A nanobody against an AsnC family regulator, swap by swap

The surface this nanobody covered was a patchwork of helix, strand and loop on an AsnC family transcriptional regulator from Rhodobacterales. It offered acidic loops, a helix bearing neighboring arginines, and a less polar patch of tyrosine and proline rings. All structures and binding effects described here were inferred by computation, and none was observed in an experiment.

Target sequence: MSTCLFIQIRCKPGTTYKVAEDIARREIHSEMYSTSGDYDLLMKLYVPSDEDVGKYVNDNLLVVKGIERSLTTMTYKVF

Starting nanobody: QVQLVESGGGLVRPGGSLRLSCAASGSSISPYVMGWYRQAPGKQRELVARIARKGYASYADSVKGRFTISRDNAKNAVYLQMNSLKPEDTAVYYCNAEDPGRDATRYWGQGTQVTVSS

This is the structural model for those sequences.
Amino acid sequence: MSTCLFIQIRCKPGTTYKVAEDIARREIHSEMYSTSGDYDLLMKLYVPSDEDVGKYVNDNLLVVKGIERSLTTMTYKVF
Amino acid sequence: QVQLVESGGGLVRPGGSLRLSCAASGSSISPYVMGWYRQAPGKQRELVARIARKGYASYADSVKGRFTISRDNAKNAVYLQMNSLKPEDTAVYYCNAEDPGRDATRYWGQGTQVTVSS
């Protein structure tokens, strides 16, 4: 079974749409939205069950230029 | 559902080239993000190259400029062109299909050995 994550992304000023476009063309995410508040993007993604979550996110997402911060929220149960 | 078989590995000298092929069967690769991973003895499996459904390719820093991933949905195949090979590229190379939009279901090939040695 895969792990469902929510990741909030803070982008360098003025770069949010470029960062979102880069993420989108890589087809990493299940869903992604621009948001208000301390972060600029909220994304949902699934990590394959045979992967280390931290390594998977590092290798596939955090290589994207323009990301200043990220906050990963792991999920456990779907209601 | 999709079954993947790698080919094209072998022994090559430093600076040489190889082209790996990944033939898919059972279903189309069209809905999948495809990738090449490698694993050397005693090391973790690492992502080498990834190609999105619409064709955007990305690479590990260690192979950028030397390796090129491509996909041919009509032939149901994925390729890895490896140029300027180095001893540190020695590994078993695995083809991978992944559906990122649902539960990240993955399919793996059995692997093909690449050995770069004098």
């Amino acid at each position: 079974m895969s792990t469902c994550l929510f990741i909030q992304i803070r982008c360098k000023p003025g770069t949010t749409y470029k960062v979102a476009e880069d993420i989108a063309r890589r087809e990493i995410h299940s869903e992604m939205y621009s948001t208000s508040g301390d972060y600029d993007l909220l994304m949902k993604l699934y990590v394959p069950s045979d992967e280390d979550v931290g390594k998977y996110v590092n290798d596939n997402l955090l290589v994207v230029k323009g990301i200043e911060r990220s906050l990963t929220t792991m999920t456990y149960k779907v209601f | 559902q999709v079954q993947l078989v790698e080919s094209g590995g072998g022994l090559v000298r430093p600076g040489g080239s190889l082209r790996l092929s990944c033939a898919a069967s059972g279903s189309s690769i069209s809905p999948y993000v495809m990738g090449w991973y490698r694993q050397a003895p005693g090391k973790q499996r690492e992502l080498v190259a990834r190609i999105a459904r619409k064709g955007y390719a990305s690479y590990a820093d260690s192979v950028k400029g030397r390796f090129t991933i491509s996909r041919d949905n009509a032939k149901n195949a994925v390729y890895l062109q490896m140029n300027s090979l180095k001893p540190e590229d020695t590994a078993v190379y695995y083809c991978n299909a992944e559906d990122p939009g649902r539960d990240a279901t993955r399919y793996w090939g059995q692997g093909t050995q690449v050995t770069v040695s004098s």

Residues are numbered sequentially along each chain, without an antibody scheme, and every swap is in the binder. At the start, the binder's CDR2 loop lay against target R25, R26 and E27, while its CDR3 loop reached target S2, S30, Y46, P48, D50, E51 and Y56. The binder had a Y56 of its own, in CDR2. A script chose the swaps, and each variant was compared with the baseline, the best design up to that point.

The first variant combined P100V and R102E in CDR3 and was predicted to bind about as well as the starting design. Position 100 only grazed the target as either proline or valine. E102 settled against target Y46, hydrogen bonded to it, and made a backbone hydrogen bond to target S2, while binder D103 lost its own bond to that serine. The trade apparently came out even, and neither swap was kept.

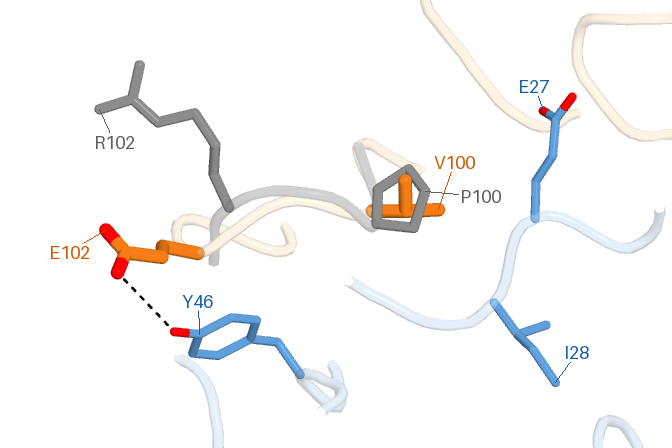
R102E and P100V, with old side chains in gray, new ones in orange, and target E27, I28 and Y46 in blue. Each close-up shows one of several predicted models, with close polar atoms joined by dashes; a bond that most other predictions lack is treated as absent in the text.

R53Q, in CDR2, underperformed in silico. Glutamine still lay against target E27 and kept the backbone hydrogen bond, but a neutral hydrogen bond replaced the salt bridge. That suggested the positive charge was useful beside this glutamate, and arginine stayed.

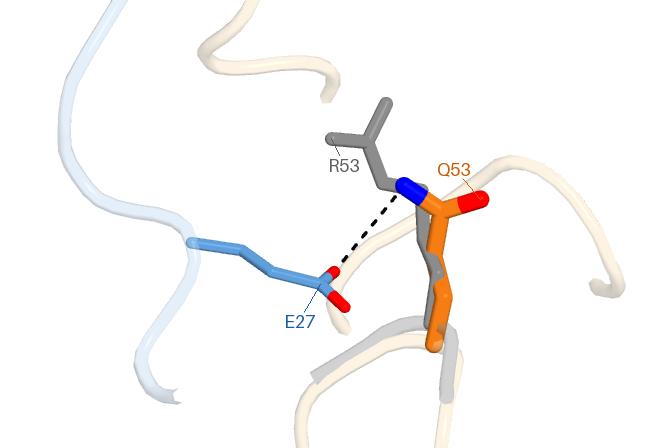
R53Q beside target E27.

R102E alone left predicted binding essentially unchanged and was not adopted. The arginine had only brushed target Y46, and the glutamate merely skimmed target S2 and Y46. With so little contact, even a charge reversal seemed to matter little.

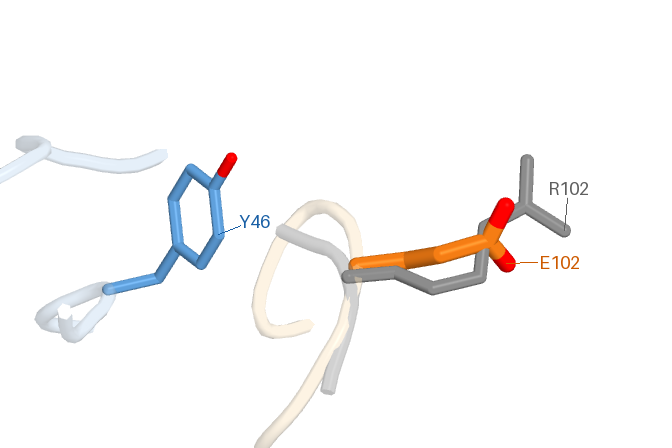
R102E with target Y46.

A variant carrying E98L, P100V and R102E in CDR3 outperformed the starting design in silico and became the baseline. Binder E98 had hydrogen bonded to target Y56 and rested against it, whereas leucine sat loosely near target P48 and Y56. V100 stayed peripheral, and E102 again took over the backbone bond to target S2. Since those two swaps had been neutral together, E98L appeared to make the difference in their company. Leucine gained no close contact, but it may have avoided the cost of holding a charge beside nonpolar rings.

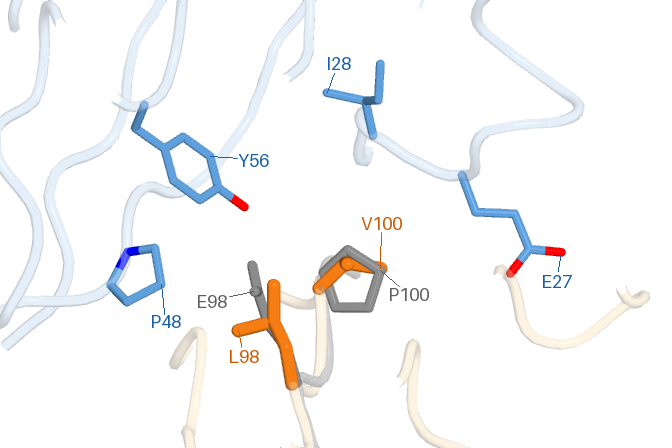
P100V and E98L among target E27, I28, P48 and Y56.

With R50K and R53Y in CDR2, the nanobody was predicted to bind far worse. Lysine kept the hydrogen bond to target N60 but lost those to the backbone of target R26 and E27, which arginine's broad tip had reached. Tyrosine stayed against target E27 without the salt bridge. Either loss could have contributed, and both swaps were dropped.

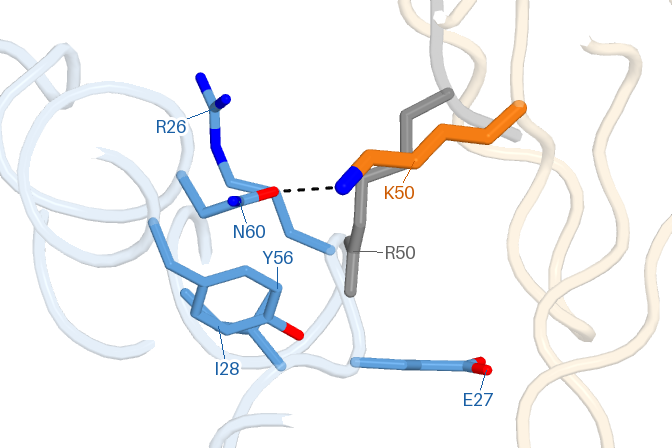
R50K with target R26, E27, I28, Y56 and N60.

G101S, in CDR3, performed on a par with the baseline in silico. Serine, like glycine, made only glancing contact with target Y46. There seemed to be room for a small side chain but little for it to do, so glycine remained.

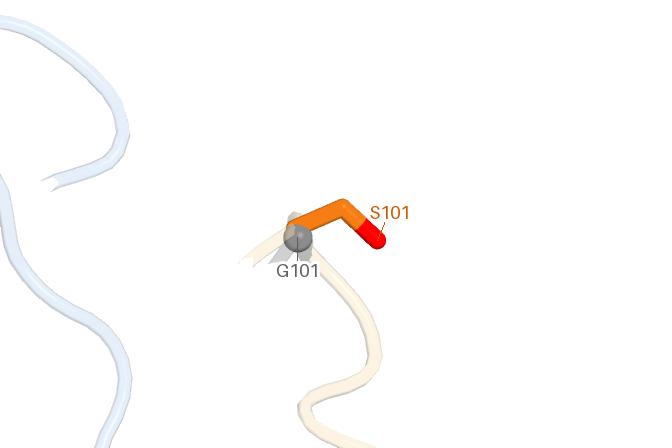
G101S, with no target residue near enough to draw.

Y56K in CDR2, together with A104I and R106V in CDR3, underperformed badly in silico and was discarded. In the baseline, binder Y56 lay against target R25 and R26, A104 nestled against target Y46 and P48, and R106 formed salt bridges with target D50 and E51. The variant could not be placed reliably, so its contacts were unknown. Lysine facing arginines was one plausible liability.

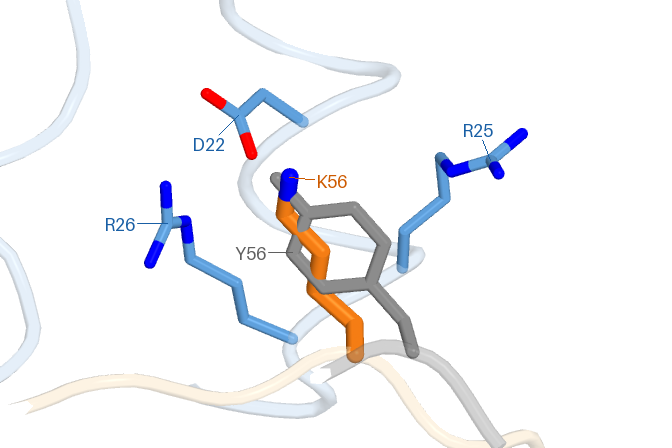
Binder Y56K near target D22, R25 and R26.

The single CDR2 swap A52G was predicted to bind much worse. Alanine's methyl group had fitted against target R26 and E27, while glycine hardly reached the glutamate. Removing the methyl probably left a gap and may also have loosened the loop. Alanine was retained.

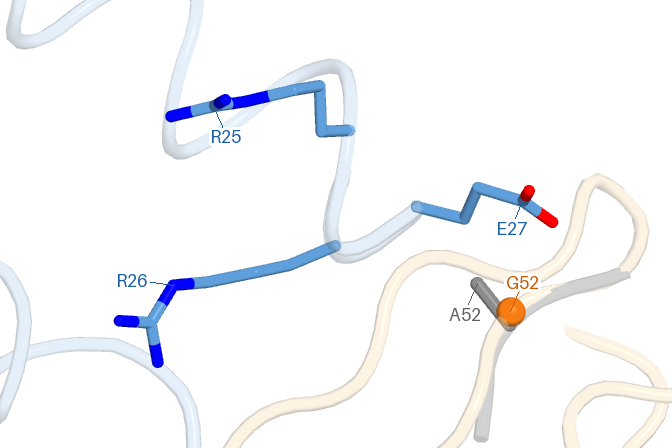
A52G beside target R25, R26 and E27.

Combining Y56D in CDR2 with D103G and A104L in CDR3 made predicted binding far worse, and the baseline stood. No dependable binding arrangement emerged. The swaps removed the ring lying on target R25 and R26, enlarged the alanine against target Y46 and P48, and deleted a side chain only faintly touching target S2. Their effects could not be separated.

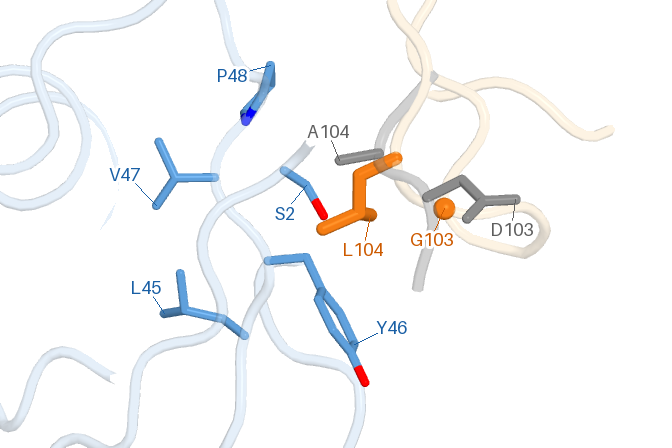
A104L and D103G laid onto the earlier design's pose, with target S2, L45, Y46, V47 and P48.

T105R, in CDR3, was predicted to bind better and was carried forward. Threonine had made no lasting contact, and arginine only grazed target P48. Nearby, L98 closed onto target Y56 and A104 onto target V47, although R50, R106 and W108 each gave up some contact. The direct contacts did not explain the gain. A shift in the loop, or attraction to the acidic surface, might have.

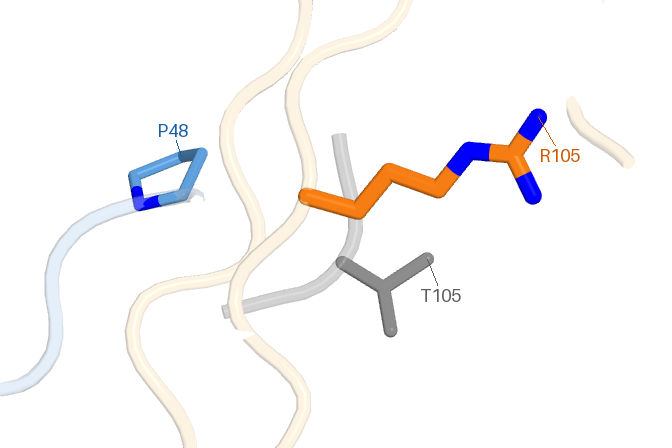
T105R with target P48.

K54R, in CDR2, made no appreciable difference in silico, so lysine stayed. Arginine preserved the backbone hydrogen bond to target E27 and added a salt bridge to it. That glutamate was already paired with binder R53, which may have left little to gain from another positive partner.

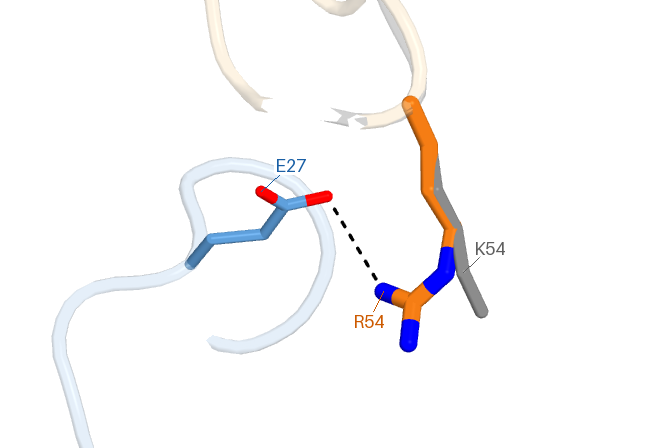
K54R next to target E27.

A variant with A52Y and Y56R in CDR2 and R105E in CDR3 underperformed by a wide margin in silico and was set aside. Its position on the target was too uncertain to assign contacts. Tyrosine may have crowded alanine's place against target R26 and E27, arginine may have been repelled by target R25 and R26, and glutamate reversed the charge at a position where arginine had helped.

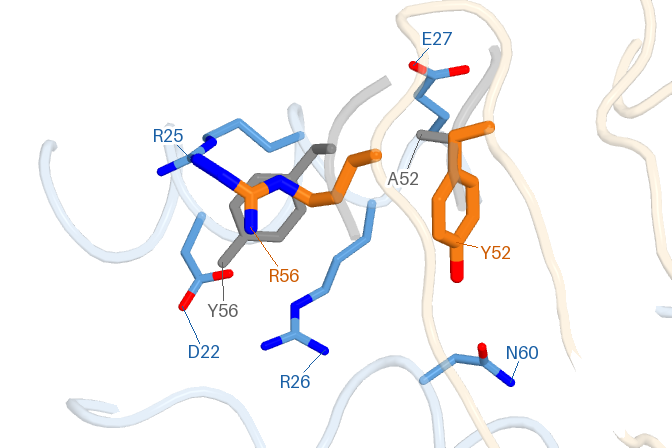
Binder A52Y and Y56R with target D22, R25, R26, E27 and N60.

R106P, in CDR3, was predicted to bind worse and was not kept. Proline rested on target P48 but gave up arginine's salt bridge to target E51. Some contacts appeared elsewhere, while L98 eased away from target Y56 and A104 from target V47. The cost may have come from proline's rigid backbone or its inability to offer the glutamate a polar partner.

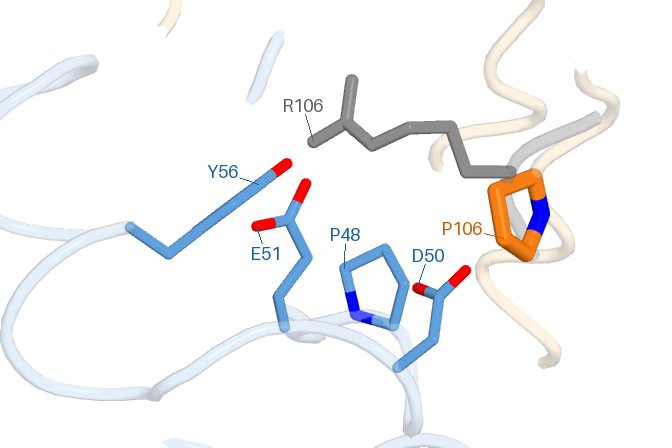
R106P among target P48, D50, E51 and Y56.

The CDR3 pair D99R and R106S outperformed the baseline in silico and replaced it. Position 99 had no persistent target contact before or after, and serine held target E51 by a hydrogen bond in place of the salt bridge. Elsewhere, binder V33 and K54 drew against target E27 and binder Y56 hydrogen bonded to target D22, while R50 lost its bond to the backbone of target R26. Neither swap could be credited alone, but a salt bridge from position 106 was evidently dispensable in this setting.

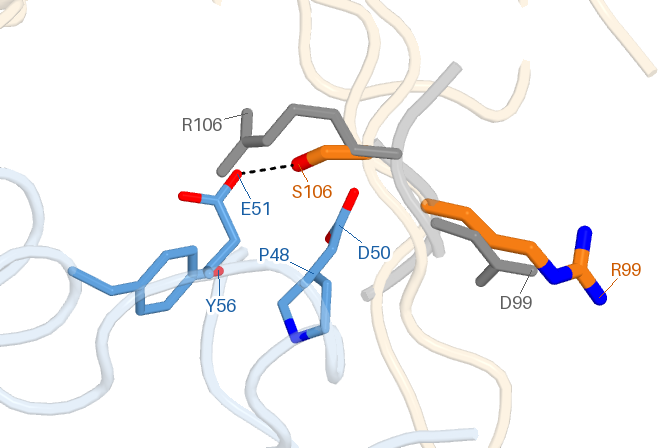
R106S and D99R with target P48, D50, E51 and Y56.

G101V underperformed in silico, leaving glycine in place. That CDR3 glycine had skirted target S2, S30 and Y46, whereas valine found no stable contact, and the backbone bond to target S2 passed from E102 to A104. Given that serine had been tolerated earlier, the branched side chain probably pushed the loop into a less favorable shape.

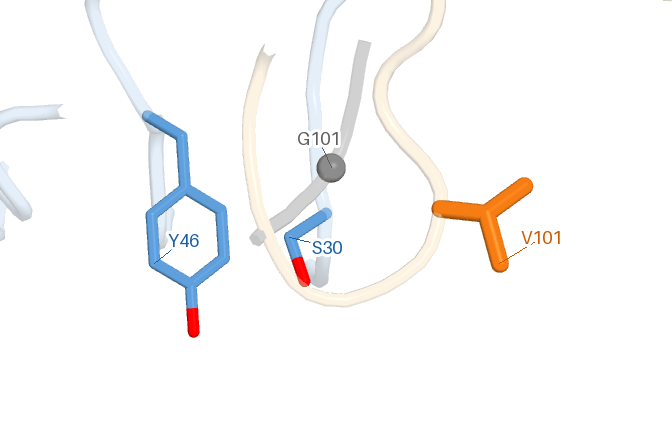
G101V near target S30 and Y46.

V33Q in CDR1 and R105H in CDR3 were together predicted to bind far worse, and both were dropped. Glutamine kept valine's contact with target E27 and added hydrogen bonds to it, while histidine, like arginine, only brushed target P48. However, R53 no longer lay snugly on target E27, and S106 lost its bond to target E51. Crowding around the former glutamate or the loss of charge at position 105 may have outweighed the new bonds.

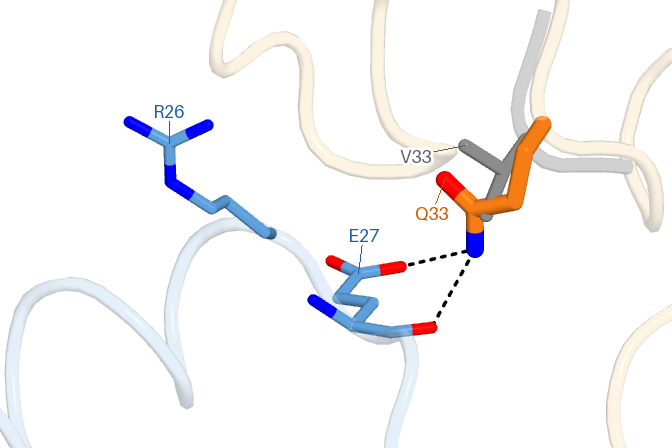
V33Q beside target R26 and E27.

Y56R in CDR2, with G101E and R105L in CDR3, underperformed heavily in silico and was rejected. The new arginine formed a salt bridge with target D22, where tyrosine had hydrogen bonded, but it also brought positive charge close to target R25 and R26. E101 and L105 made only marginal contact with target Y46 and P48, respectively. Repulsion was a plausible cause, though the CDR3 swaps could have shared the blame.

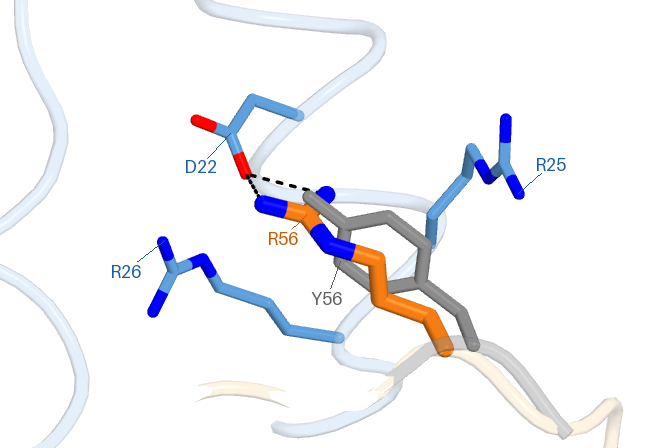
Binder Y56R with target D22, R25 and R26.

The CDR3 swaps L98V and E102D gave a variant predicted to bind worse, so the baseline held. Aspartate preserved glutamate's contacts with target S2 and Y46, but valine scarcely reached target P48 and Y56, where leucine had fitted closely. Binder Y56 also lost its bond to target D22. The shorter nonpolar side chain was the likelier cause, although it was not tested alone.

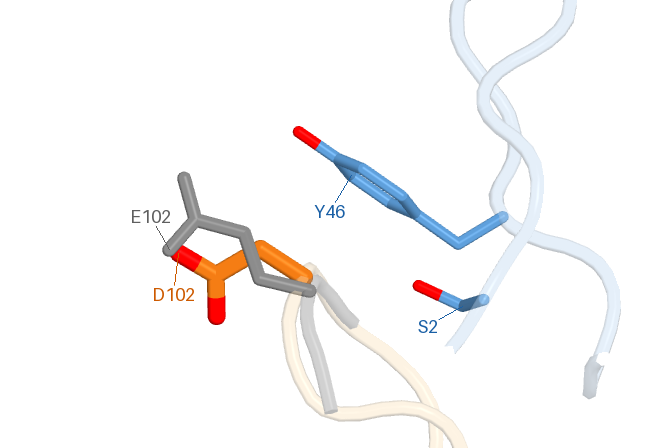
E102D with target S2 and Y46.

A52K and Y56I in CDR2, joined by E102D in CDR3, were predicted to bind much worse and were not adopted. The variant had no trustworthy placement on the target. A long, charged lysine may have fitted poorly in alanine's spot beside target R26, and isoleucine lacked both the ring that lay on target R25 and R26 and the hydroxyl suited to target D22.

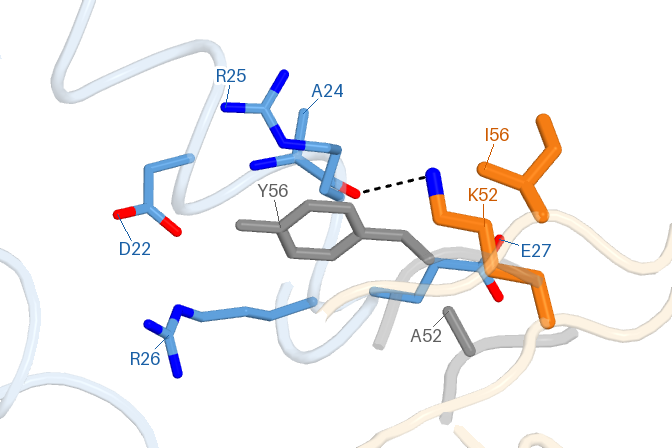
Binder A52K and Y56I with target D22, A24, R25, R26 and E27.

The best design overall carried E98L, D99R, P100V, R102E, T105R and R106S, all in CDR3. It was predicted to bind far better than the starting nanobody, and its interface was modelled with confidence.

Final nanobody: QVQLVESGGGLVRPGGSLRLSCAASGSSISPYVMGWYRQAPGKQRELVARIARKGYASYADSVKGRFTISRDNAKNAVYLQMNSLKPEDTAVYYCNALRVGEDARSYWGQGTQVTVSS

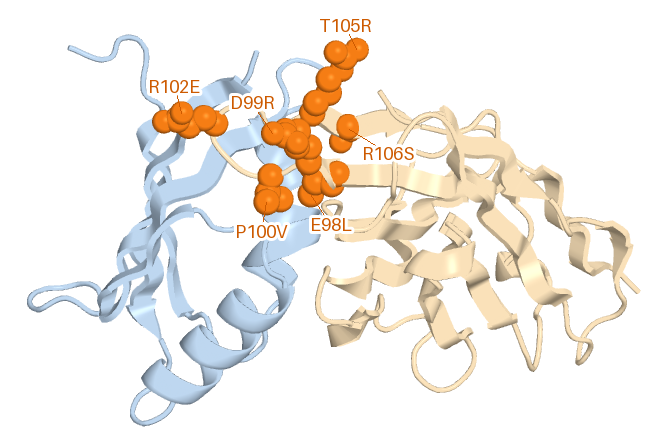
The whole final complex, with the target in pale blue, the binder in pale orange, and side chains that differ from the start as orange spheres.

Around target R25, R26 and E27, the predictions favored the original CDR2: alanine at binder position 52 for a close fit, and arginine at 53 for a salt bridge. Binder R50, bonded to target N60, and binder Y56, lying on the arginines and reaching target D22, also looked worth keeping, though neither was changed alone. Binder V33 and K54 flanked target E27, and framework R45, L47 and D61 met target K55, D59 and K65, respectively.

In CDR3, the predictions favored leucine at 98 against target P48 and Y56, and arginine at 105 despite its slight contact. The best design also had E102 and a small A104 against target Y46, and a polar serine at 106 facing target E51, which arrived together with R99. The clearest things to avoid were glycine at binder position 52, loss of charge at 53, valine at 101 and proline at 106. Combined swaps also cautioned against bulk at 52 or 104 and positive charge at 56, beside the target's arginines.